Researcher: The target is a septum formation family protein from Actinomyces, possibly one domain of it: MPWPLGTCLSRTTSVVGGTSVSQVDCSQADWIVFAGGTFDPATTASSASEALTDDPQIKITCTRTYAERYGLDLSTSYSINTLGPSDQEWEAGNRGFACVLGRL

The starting minibinder is: MDSIEVSYKDEDGYYSVRYDFEEQILTVKQNPKGKYIFTQEYYKIEGLTKKEIKKRFKKLKKALKKKDFKKFLKLLKEIR

Modeller: All structures and effects described here are computed predictions, not measurements, and real binding may differ.

Researcher: Does K9->R/N31->P/K35->Q bring about stronger binding than our template, the starting design?

Modeller: No, predicted binding weakens. R9 keeps the salt bridge to target D54 but loses lysine's hydrogen bond to target T53, and P31 no longer rests against T53. Loop residue Q35 gains a backbone hydrogen bond with target S49, apparently too little to compensate.

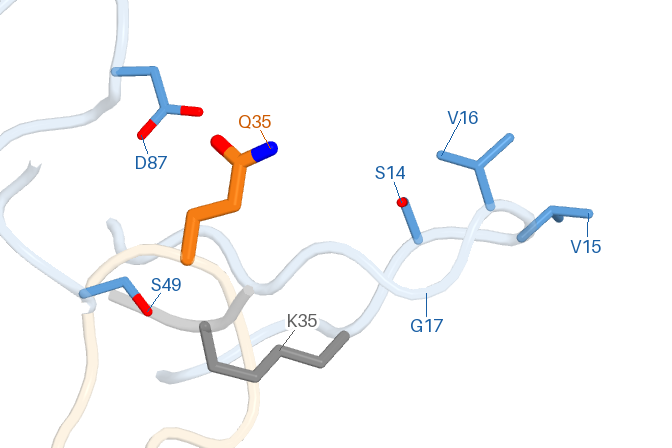
K35->Q near target V16, G17 and S49, with the old side chain gray, the new one orange and target residues blue. In every panel, a dashed line is a polar contact in that particular model; the text counts only contacts that most of the models share.

Researcher: Categorise Y14->P/N31->T/G34->S: affinity-enhancing, affinity-reducing, or affinity-neutral.

Modeller: Affinity-reducing, by prediction. Binder Y14 and N31 both lie against target T53; P14 loses that contact and T31 only grazes it. S34 gives up a faint touch on target S49. Proline, lacking a backbone NH, may also disturb the binder's second strand.

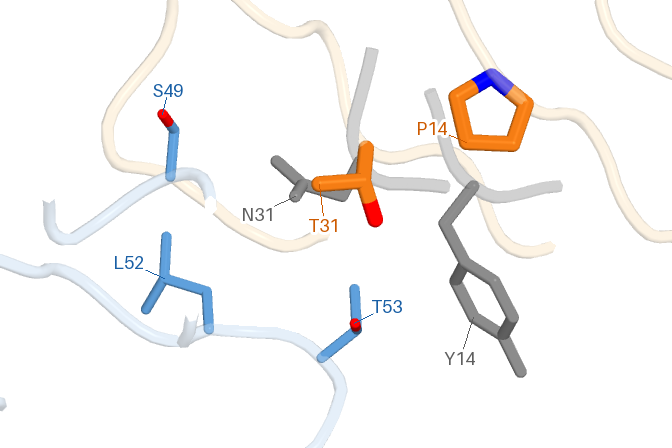
N31->T and Y14->P beside target S49, L52 and T53.

Researcher: Quick sanity check on Q40->L/Y42->L: gain, loss, or wash?

Modeller: A large predicted loss. Both sit on the binder's fourth strand, which pairs with a target strand. Their backbone bonds to target I80 and Y78 survive, but position 40 loses its hydrogen bond to target N81, and the smaller L42 no longer reaches target R64 or I80. Binder K9 and N31 also lose contacts with target T53.

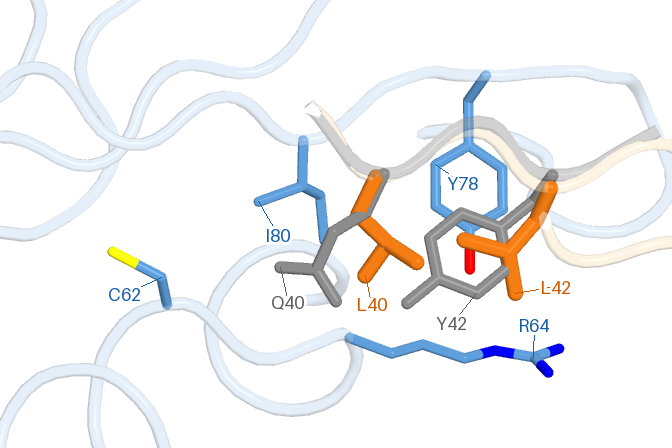
Q40->L and Y42->L with target C62, R64, Y78 and I80.

Researcher: Is this binder improved by Y14->M/Y43->L?

Modeller: It appears not; predicted binding is about the same, so the template stays. M14 still meets target T53 and L43 still meets target L104, though binder Y42 slips off target I80. These contacts seem to accept hydrophobic side chains without a ring.

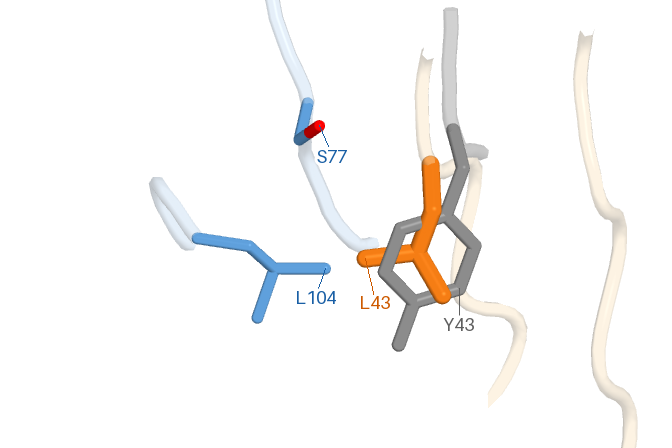
Y43->L beside target S77 and L104.

Researcher: Should Q40->L/E41->P go into the affinity-maturation round?

Modeller: No; it is predicted to undermine binding severely, and no reliable bound arrangement emerges. In the template, Q40 pairs with the backbone of target I80 and E41 lies against target L104. Proline could distort this pairing strand, though L40 may share the blame.

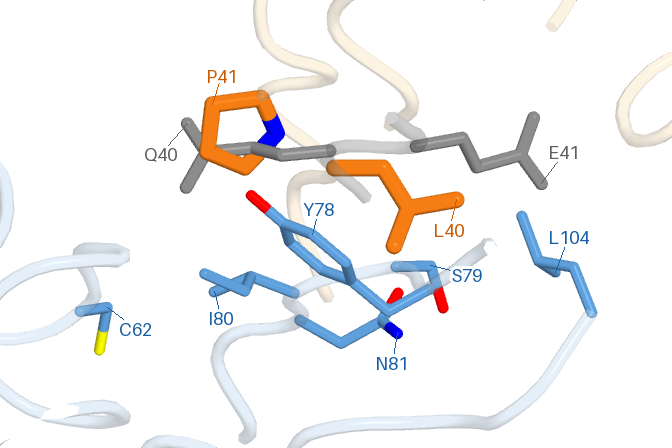
Q40->L and E41->P near target S79, I80, N81 and L104.

Researcher: Does V28->A/N31->L/K44->Q give stronger binding than the template?

Modeller: Yes, stronger binding is predicted, and this variant becomes the template. Where N31 met only target T53, L31 spreads over target S49, L52 and T53, suggesting that this patch suits a nonpolar side chain. Q44 keeps the backbone hydrogen bond to target S77 and adds contact with target T76, while A28 has no lasting target contact. Binder Y36 gains packing against target G84, and binder Y42 leaves target I80. No single substitution can take the credit.

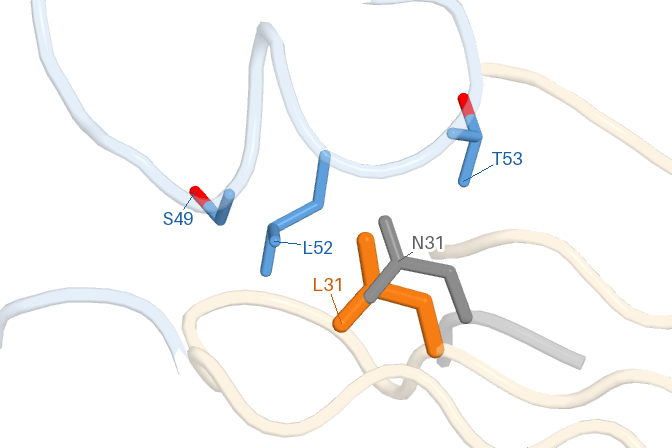
N31->L with target S49, L52 and T53.

Researcher: How would you categorise E41->V/Y43->W/Q44->E: enhancing, reducing, or neutral?

Modeller: Strongly affinity-reducing in the prediction. Template residues E41 and Y43 lean on target L104, and Q44 meets target T76 and S77. The variant cannot be placed with confidence, so its contacts cannot tell us whether branching, bulk or relocated charge is responsible.

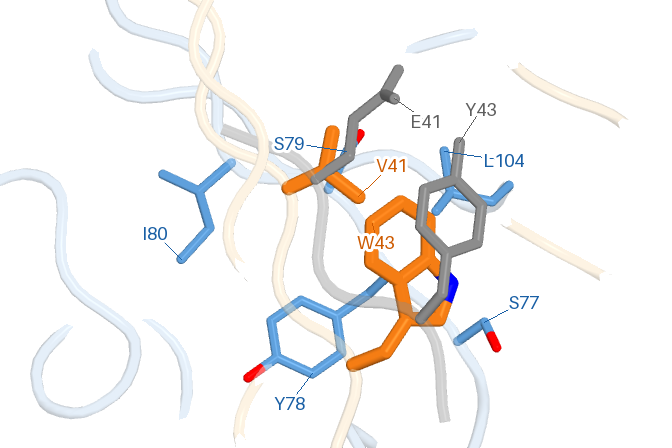
E41->V and Y43->W near target S77, S79 and L104.

Researcher: Gain, loss, or wash for F38->Q/E41->F?

Modeller: A heavy loss, as modelled. On the pairing strand, F38 lays its ring against target L52 and T53. Q38 keeps the backbone pairing with target T82 but trades that packing for a hydrogen bond to the L52 backbone, plausibly a poor exchange. F41 covers target S79 as well as L104, while binder L31 leaves target S49 and binder Q44 leaves target T76.

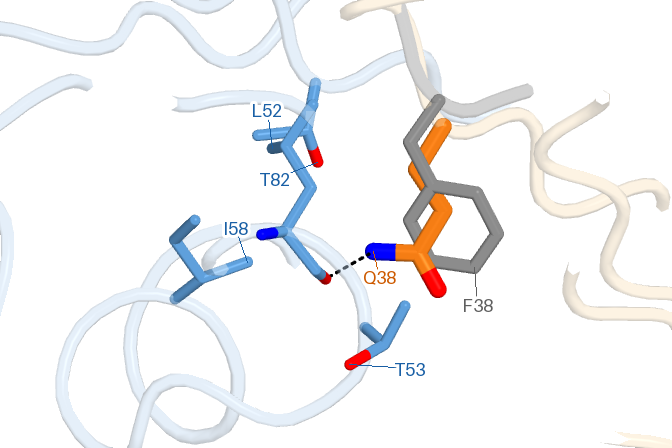
F38->Q among target L52, T53, I58 and T82.

Researcher: Does F38->R/T39->S/R56->K improve the binder?

Modeller: It appears not; computed binding worsens greatly. R38 hydrogen-bonds to the backbone of target L52 and T53, but polar bonds again seem a poor substitute for the ring. The smaller S39 only brushes target N81, and binder Q44 loses target T76 and S77. Helix position 56 has no steady target contact either way.

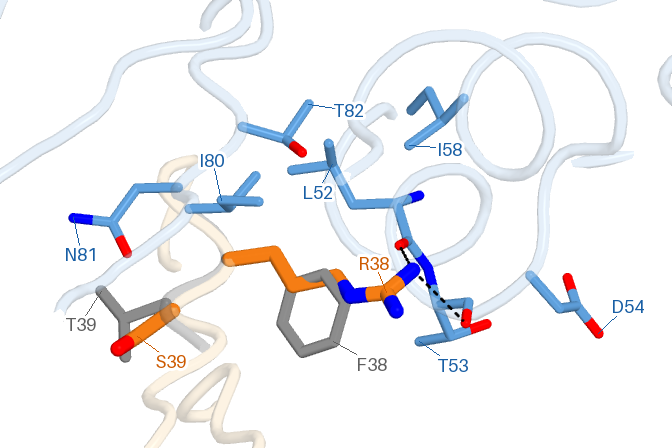
F38->R and T39->S near target L52, T53, N81 and T82.

Researcher: Does K9->R/Q40->L/Q44->E belong in the affinity-maturation round?

Modeller: No; binding is expected to fall sharply. The template uses these positions to hold target T53 and D54, I80 and N81, and T76 and S77, respectively, and the variant has no trustworthy placement to compare. Each variant containing Q40->L has fared badly, which makes it suspect, although it never appears alone.

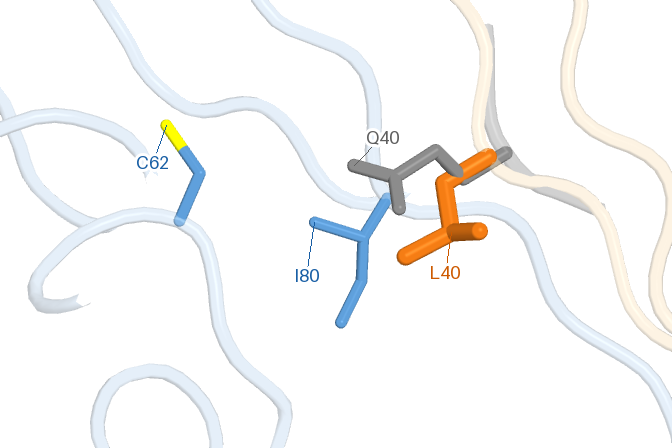
Q40->L near target C62 and I80, with the variant laid onto the template's pose.

Researcher: Does Y14->W/E41->F strengthen binding relative to the template?

Modeller: No, predicted binding is much weaker. W14 still lies against target T53, and F41 again covers target S79 and L104, while binder Q44 loses target T76. The contacts do not explain so large a drop, but both variants with F41 fare poorly, so a bulky ring may not suit that position.

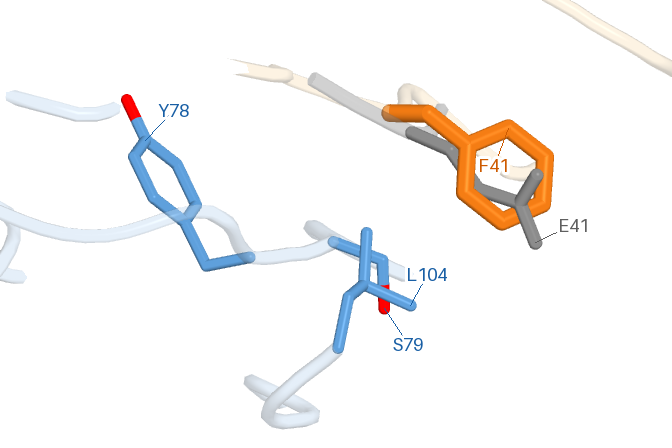
E41->F beside target Y78, S79 and L104.

Researcher: Is G34->P/Y36->F affinity-enhancing, affinity-reducing, or affinity-neutral?

Modeller: Affinity-reducing, as computed. Both lie in the loop leading into the pairing strand. F36 keeps the backbone bond with target G84 but loses tyrosine's packing across target G84, P85 and S86, and P34 loses a light touch on target S49. Either the missing hydroxyl or a stiffer loop could displace the ring.

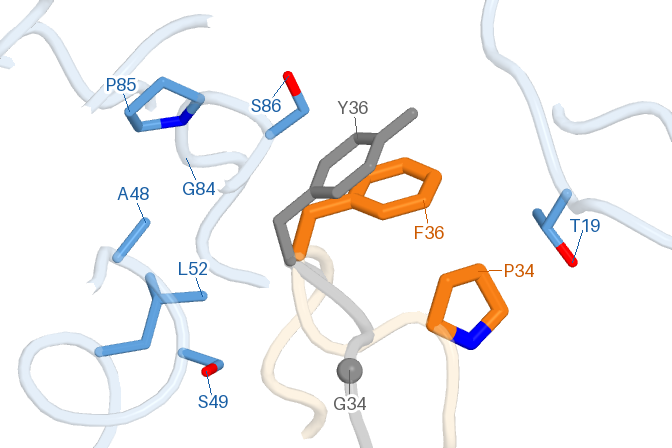
G34->P and Y36->F near target S49, G84, P85 and S86.

Researcher: A quick check on Y42->I/Q44->G: gain, loss, or wash?

Modeller: A large predicted loss, with no dependable complex to inspect. In the template, Y42 pairs with and rests against target Y78, and Q44 holds target T76 and S77. Removing the ring and adding flexible glycine may loosen this end of the strand.

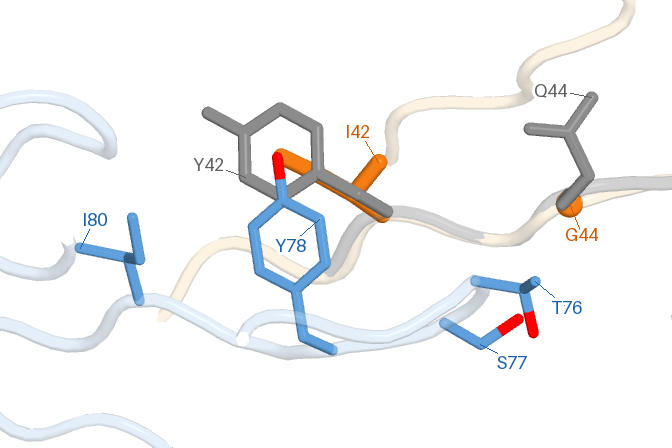
Y42->I and Q44->G near target T76, S77 and Y78, with the variant laid onto the template's pose.

Researcher: Is the binder improved by K35->Q/E41->N?

Modeller: It appears so; predicted binding strengthens, and this becomes the template. N41 stays against target L104 and adds a hydrogen bond to target S79, whose hydroxyl may suit a short, neutral amide. At target N81, binder I37 gains packing and binder T39 takes over hydrogen bonding from Q40, although that handover also occurs in poorer variants. Q35, like lysine, only skims the target, so N41 is the likelier contributor, but it is not tested alone.

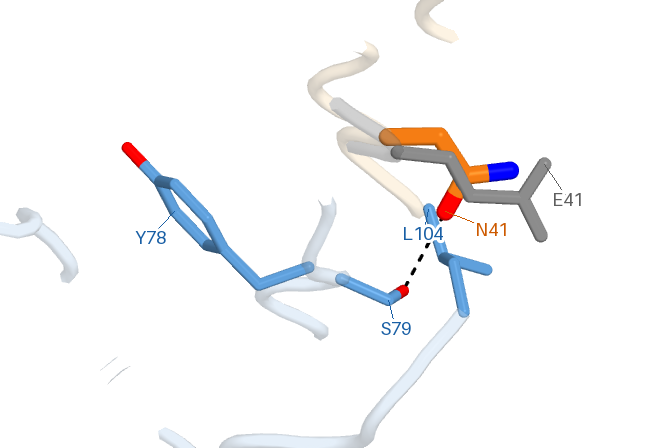
E41->N with target Y78, S79 and L104.

Researcher: Should I37->L/N41->K/Y42->I go forward into affinity maturation?

Modeller: No; it is expected to undermine binding. L37 keeps target W31 and L83 but exchanges target T19 and N81 for R11. K41 still reaches target L104 but loses the S79 bond, and I42 retains the contacts with target Y78. The changes at binder positions 37 and 41 offer the more visible explanation.

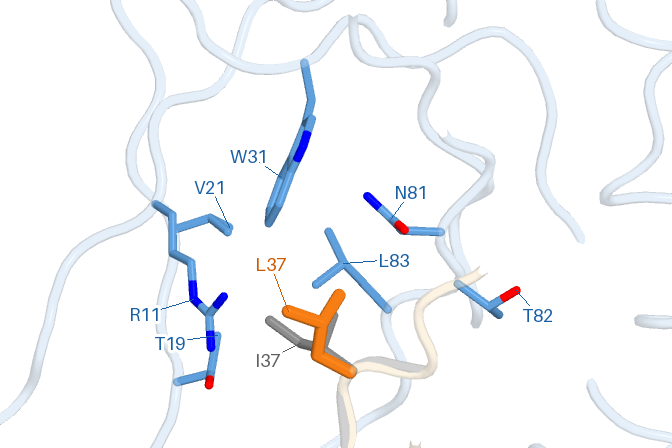
I37->L among target R11, T19, W31, N81 and L83.

Researcher: Does Q35->D/T39->P bring stronger binding than the template?

Modeller: No, modelled binding weakens greatly. T39 both hydrogen-bonds to and packs against target N81, which P39 hardly reaches. Binder I37 also loses target N81, and binder N41 its bond to target S79, suggesting that proline disturbs the strand on both sides. New contacts, including a backbone hydrogen bond between D35 and target S49, do not appear to compensate.

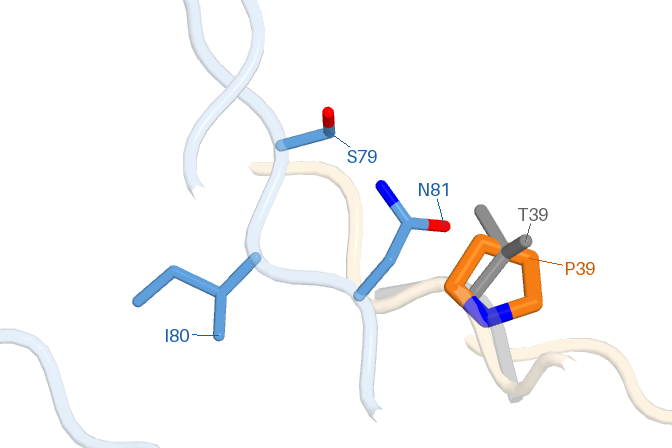
T39->P opposite target S79, I80 and N81.

Researcher: Categorise L31->I/T39->Q/Y43->T: enhancing, reducing, or neutral.

Modeller: Strongly affinity-reducing, by prediction. I31 touches the same target residues as leucine. Q39 stays against target N81 without threonine's hydrogen bond, and the shorter T43 scarcely reaches target L104. Binder N41 and Q44 lose their bonds to target S79 and S77, so the trouble probably lies along the pairing strand.

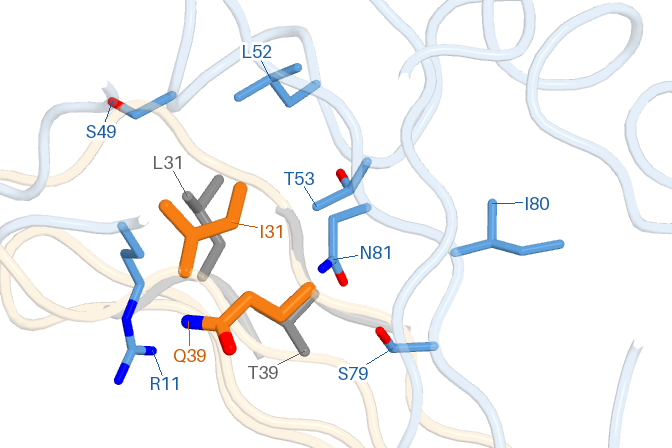
L31->I and T39->Q with target S49, L52, T53 and N81.

Researcher: Which design is best overall?

Modeller: The template carrying V28->A/N31->L/K35->Q/E41->N/K44->Q, which has a confidently modelled interface and is predicted to bind far better than the start: MDSIEVSYKDEDGYYSVRYDFEEQILTAKQLPKGQYIFTQNYYQIEGLTKKEIKKRFKKLKKALKKKDFKKFLKLLKEIR

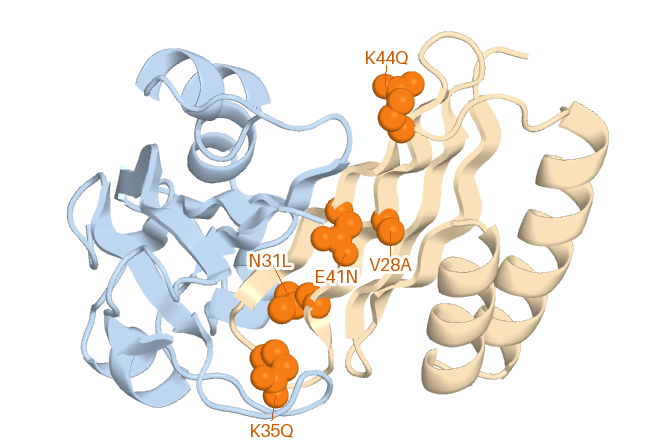
The whole final complex, with the target pale blue, the binder pale orange and side chains that differ from the start as orange spheres.

Researcher: What does this target want from a binder?

Modeller: The predictions favor backbone pairing from binder positions 36, 38, 40 and 42 to target G84, T82, I80 and Y78. Along that stretch, they favor rings at binder Y36, F38 and Y42, isoleucine at 37 against target W31 and L83, and glutamine at 40 and 44. Short polar side chains, binder T39 and N41, suit target N81 and S79. Beside the strand, binder L31 covers the patch around target L52, and binder K9 pairs with target D54. Binder positions 14 and 43 tolerate methionine and leucine, respectively.

The predictions disfavor proline in the strands, polar replacements for F38, leucine at 40, hydrophobic residues at 41, and glutamate or glycine at 44. Because every variant combines substitutions, each of these preferences remains an inference.